The surface our binder covers is a patch on glutamate racemase from an Oscillospiraceae bacterium, formed largely by two helical stretches and the loops that follow them. It mixes charged side chains with aliphatic ones and some exposed backbone. The binder is a nanobody of 112 residues, and we number sequentially along each chain, without an antibody numbering scheme.

Here is the target: MADSRAIGVFDSGLGGLTVAREIIKRLPNENIVYFGDTGRVPYGSRSRDTIKKYAAEDERFLLKHNVKLIVAACGTVSSVAGDAAKDLPVPYFEMVTHAAAAAVKATKNGRIGVIGTAATVESGSHKREILRLKPDAEVTACSCSLFVPLVEVGWYAADDIVVKETVKRYLKPIIEADCDTLILGCTHYPVLTGAVSSVLGNGVTLINPGVAVAGAVSDFLALNALNTENGAAGNHEFYVTDKPYKFKSLAAVLLGEDINEDKVKQVELDSL

And here is the starting nanobody: EVQLVESGGGLVQAGGSLRLSCVASGITIDGDSLAWYRQPPGNERDWVATIRNDFTFYADSVKGRFTVSRDNAKNTLYLQMNSLEPEDTATYYCWDRQSRIWGQGTLVTVSS

Every structure is a model, and every effect on binding is a prediction from a computed interface score, with no experiment behind it.

At the start, much of the contact comes from the nanobody's CDR2. Its T50, R52, F55 and F57 rest against a stretch of target that includes K168, K172, I175, V199 and L200. Framework residue D60 forms a salt bridge with the target's K172, and R97 in CDR3 forms one with the target's D178. Each round alters the best design so far, which we call the template, and is compared with it. Changes always refer to the nanobody.

We begin with F55V/Q98S, which is far inferior by the score. In the template, F55 of CDR2 lies against the target's K164, S198 and V199, while Q98 of CDR3 has no lasting contact. The variant cannot be placed reliably, so there are no new contacts to inspect. Valine has less reach than phenylalanine, which may matter in this setting, but we cannot separate the two changes.

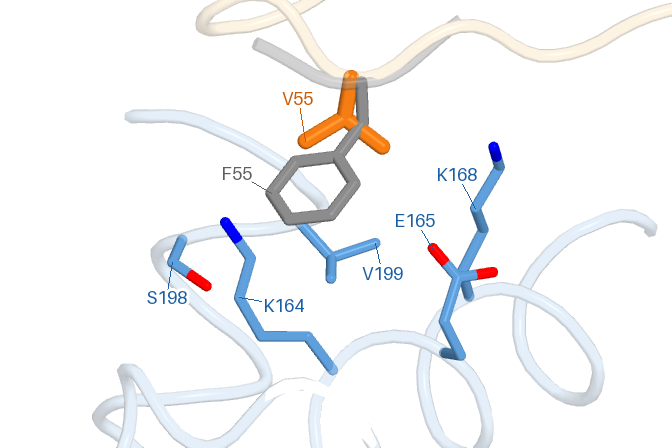
F55V is shown near the target's K164, K168, S198 and V199, with the old side chain gray, the new one orange and target residues blue. The close-ups each come from a single predicted structure, whose polar contacts are dashed; the text counts only contacts that most of the models share.

Next is Y58F/R100N, and the score puts it below the template. Position 58 in CDR2 hydrogen-bonds to the target's K172 through its backbone, so the bond survives removal of the hydroxyl. R100 in CDR3 had bonded to the backbone of target K108 and touched N109, and the shorter asparagine keeps neither contact. The nanobody's W95 newly meets the target's D178, but the lost reach of arginine is a plausible reason for the decline.

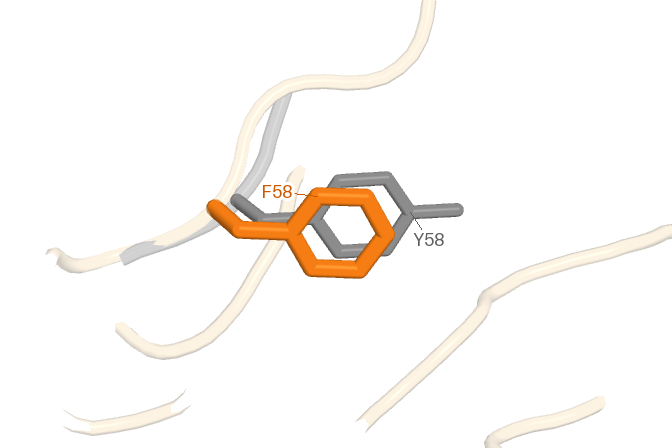
This view shows Y58F, with no target residue close enough to be drawn.

T50D/Q98S gives a far inferior score, and no dependable complex emerges. T50 in CDR2 had been resting on the target's I175. Aspartate brings a charge to that nonpolar contact, which could be costly in this arrangement, although the accompanying serine leaves the cause open.

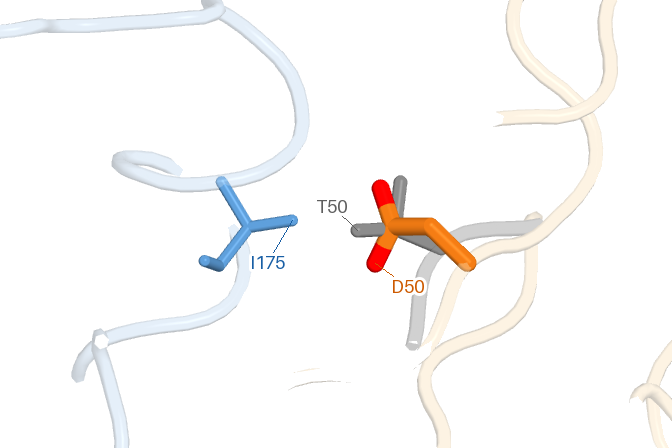
T50D appears beside the target's I175, with the variant laid onto the template's pose.

With F55N/R100L, the design is again far inferior by the score. A small amide replaces the ring lying on target V199, and leucine's side chain cannot supply arginine's hydrogen bond to the backbone of target K108. Either loss could contribute, and the modelled placement is too uncertain to decide.

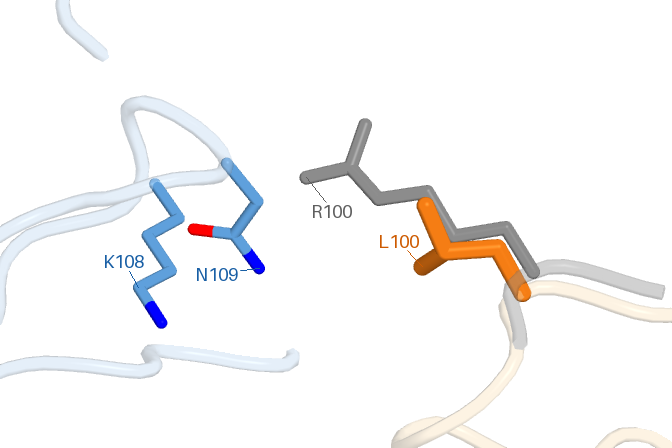
R100L is overlaid on the template's pose near the target's K108 and N109.

Now R97Y/Q98S, both in CDR3: the score falls far below the template's. R97 had made the salt bridge to target D178 and a hydrogen bond to the backbone of G203. Tyrosine cannot form that salt bridge, and this variant finds no convincing alternative fit. We keep the starting design.

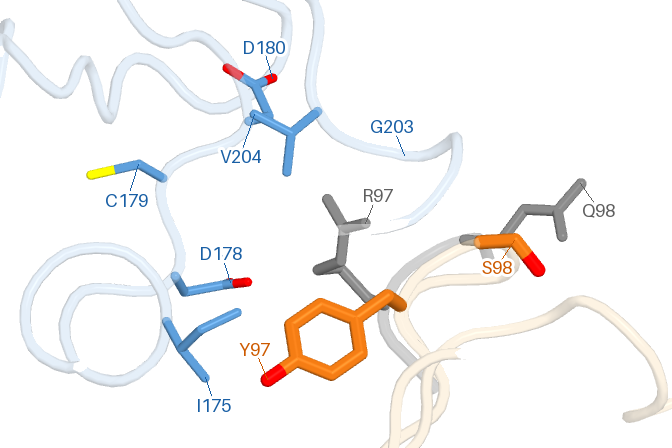
R97Y/Q98S is laid onto the template's pose, with the target's I175, D178 and G203 among the residues drawn.

The combination T50D/F55V/F57W proves far inferior too. It alters three CDR2 side chains that together cover the target's I175, V199 and neighboring lysines, adding a charge, shrinking one ring system to a small branch and enlarging another. With no trustworthy structure, we cannot judge any of them individually.

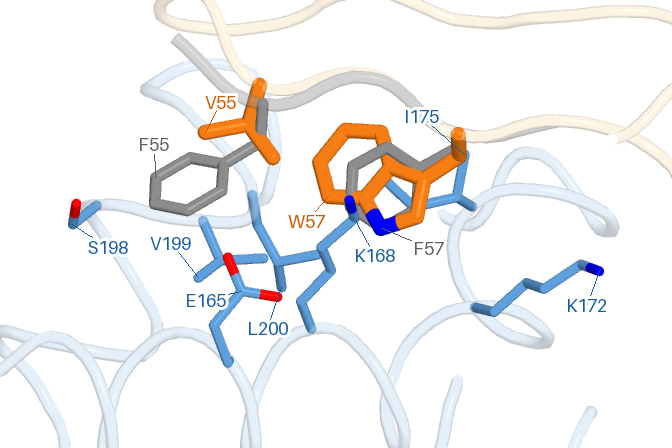
F57W and F55V sit on the template's pose near the target's K168, K172, I175 and V199.

Then comes F57W/Q98S, which is superior by the score. F57 had lain against the target's K168, K172 and I175. Tryptophan keeps all three, extends to V199 and adds a hydrogen bond to the backbone of K168. That makes chemical sense: a broad ring can cover both aliphatic residues and the hydrocarbon stems of lysines, and indole has an NH to donate.

Elsewhere, the nanobody's R52 trades target I175 for G201, while its N53 and R97 lose their bonds to the backbone of target S198 and G203, respectively. S98 makes no stable contact, so tryptophan is the likelier source of the gain, though it is not tested alone. Both changes enter the template.

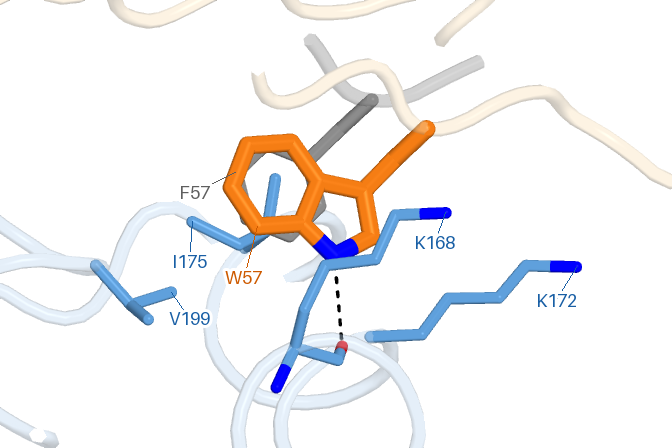
F57W is shown with the target's K168, K172, I175 and V199.

On this template, T50D/Y58E/R97Y earns a superior score, and the nanobody shifts on the target. D50 touches target I175 as threonine did, and now also E176, despite their like charges. E58 loses the backbone bond to target K172. Y97 gives up arginine's salt bridge to target D178, lying instead against E176 and bonding through its own backbone to R111.

The nanobody's S33 gains contact with target I175 and a bond to its backbone, and R52 returns to I175, while the D60 salt bridge to target K172 disappears. In the new pose, S98 also bonds through its backbone to target R111, and R100 pairs with target E138. Notice that T50D and R97Y both appeared in far inferior designs earlier. Their effect seems to depend on the surrounding residues and the pose, and we carry all three changes forward without crediting any one.

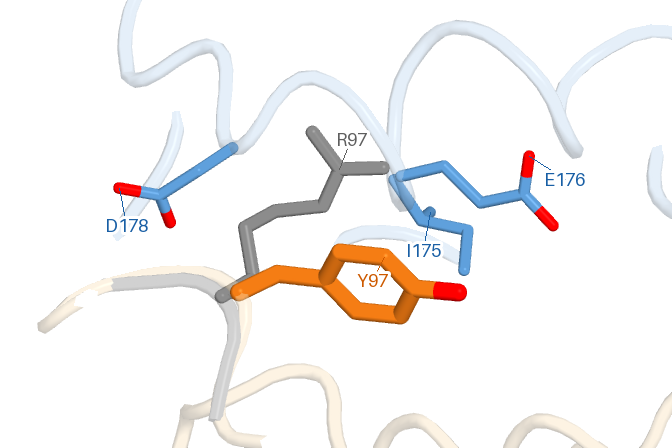
R97Y is shown near the target's I175, E176 and D178, with the old binder laid onto the new pose.

R52H/R100T comes out far inferior by the score. R52 had spanned the target's I175 and L200 and bonded to the L200 backbone, while R100 held the salt bridge to target E138, albeit near the positive R111. Both replacements are shorter and mostly or wholly uncharged. Losing those long-reaching contacts may explain why the model no longer settles on a fit.

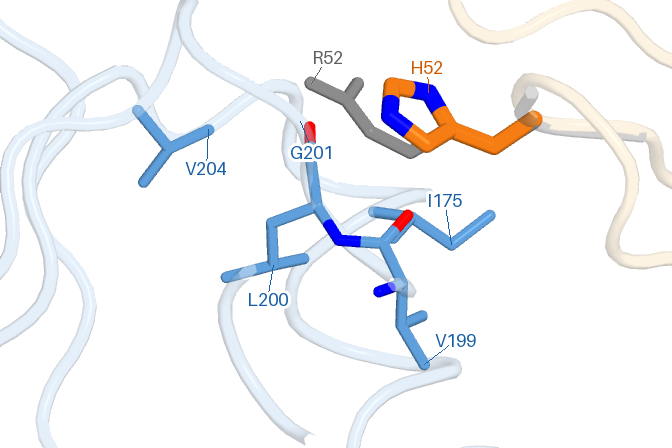
R52H is overlaid on the template's pose near the target's I175, V199, L200 and G201.

For T56W/R100L, the score is likewise far inferior, with no credible placement. T56 in CDR2 bonds to target K168 through its backbone, which tryptophan could in principle still do, although its bulk might disturb the loop. Leucine at 100 cannot pair with target E138, giving us another possible cause.

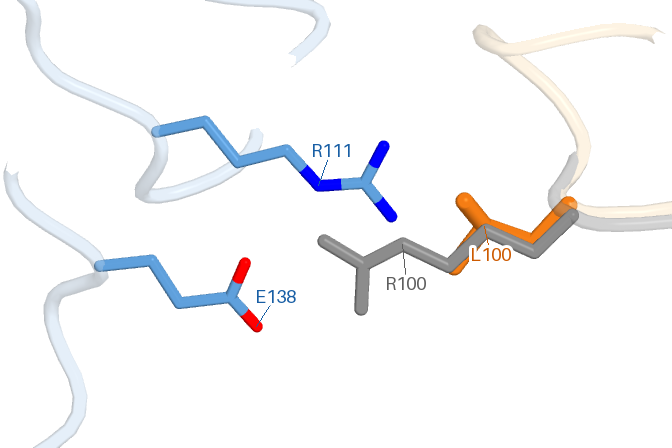
R100L is placed on the template's pose beside the target's R111 and E138.

Y97F/S98G also ranks far below the template. Both positions bond to target R111 through backbone atoms, and phenylalanine retains a ring that could meet E176, so the old contacts do not readily explain why the pose becomes uncertain. Glycine might loosen CDR3, or the hydroxyls might matter in ways we cannot see.

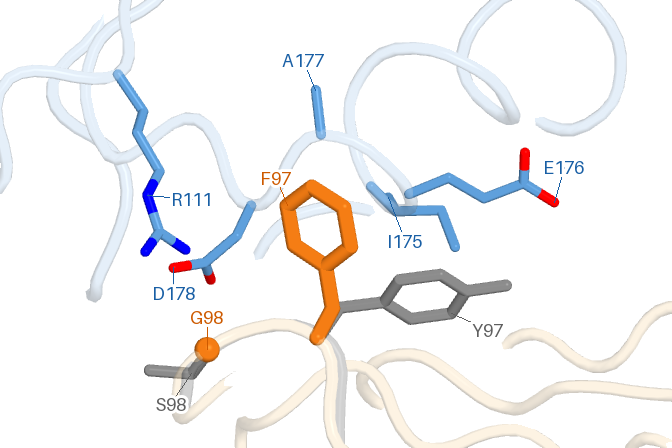
Y97F/S98G is laid onto the template's pose near the target's R111, E176 and D178.

The round with R52Y/F55I/T56W yields a far inferior score and no reliable complex. Tyrosine replaces the arginine bonded to target L200, isoleucine replaces the ring on target K168, S198 and V199, and tryptophan adds bulk next door. Any of these might unsettle CDR2, so the template stands.

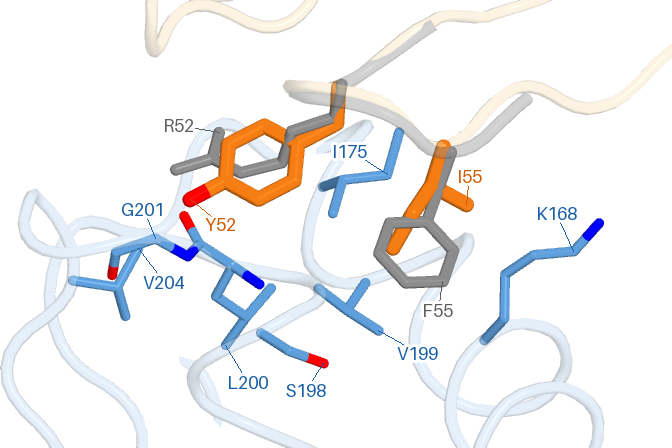
R52Y and F55I appear on the template's pose near the target's K168, I175, V199 and L200.

We turn to D32N/F55V, which the score rates superior to the template. D32 in CDR1 had no consistent contact in this pose, and N32 only grazes the target's D178. Removing a negative charge near that aspartate may help. V55 keeps target K168 and V199 but lets go of S198, and the nanobody's S33 and N53 lose their bonds to the backbone of target I175 and L200.

The contacts alone do not account for the gain. Still, valine is evidently tolerated here after appearing in two far inferior designs, perhaps because W57 now shares the covering of target V199 in a shifted pose. We keep both changes.

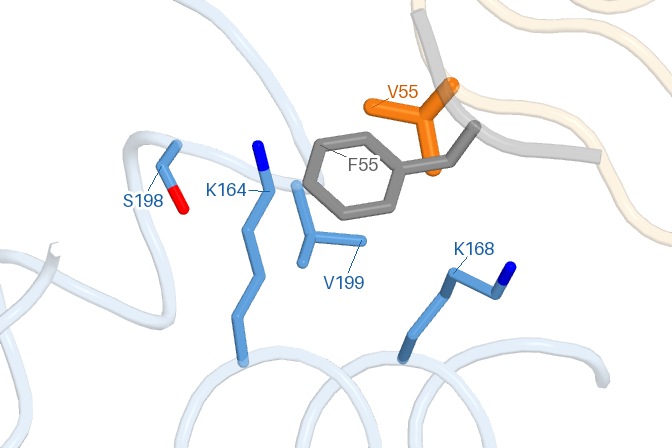
F55V is shown with the target's K164, K168, S198 and V199.

R52H/Y97F is far inferior by the score, and its placement is unresolved. Histidine probably cannot match arginine's reach across target I175 to the backbone of L200, while phenylalanine removes the hydroxyl from the ring lying on target E176. Each change has now appeared in two far inferior designs, but never alone.

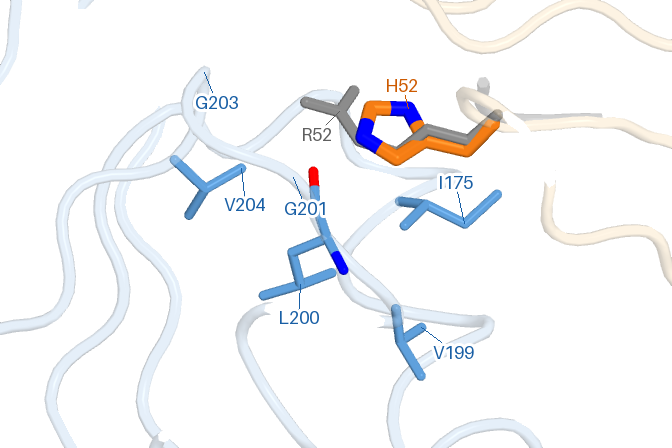
R52H is overlaid on the template's pose near the target's I175, L200, G201 and V204.

The best design overall therefore carries D32N/T50D/F55V/F57W/Y58E/R97Y/Q98S. It is far superior to the start by the score, and its interface is predicted with confidence.

Its sequence is: EVQLVESGGGLVQAGGSLRLSCVASGITIDGNSLAWYRQPPGNERDWVADIRNDVTWEADSVKGRFTVSRDNAKNTLYLQMNSLEPEDTATYYCWDYSSRIWGQGTLVTVSS

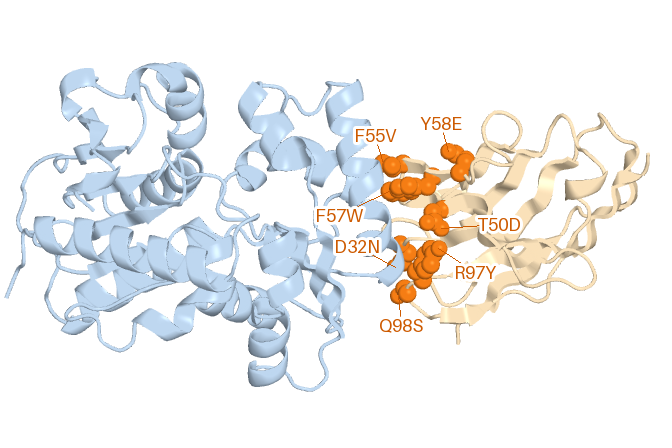
The whole final complex has the target in pale blue and the nanobody in pale orange, with side chains that differ from the start as orange spheres.

So what does this target want? The predictions favor covering its I175, V199 and L200, along with the stems of K168 and K172. On the nanobody, that means tryptophan at 57 for breadth and a hydrogen bond, and arginine at 52 to reach the target's L200 backbone. Position 55 suits a hydrophobic residue, with valine sufficient in the final setting. S33 and D50 also meet target I175, W47 meets K172, and the backbone of T56 bonds to K168.

In CDR3, the predictions favor tyrosine at 97 against target E176, a 97–98 backbone placed to bond with target R111, and arginine at 100 to pair with target E138. They argue against replacing either arginine, and against tryptophan at 56, phenylalanine at 97 or glycine at 98, though each was tried only alongside other changes. Avoid treating D50, V55 or Y97 as independent improvements, because each is favored only in particular company.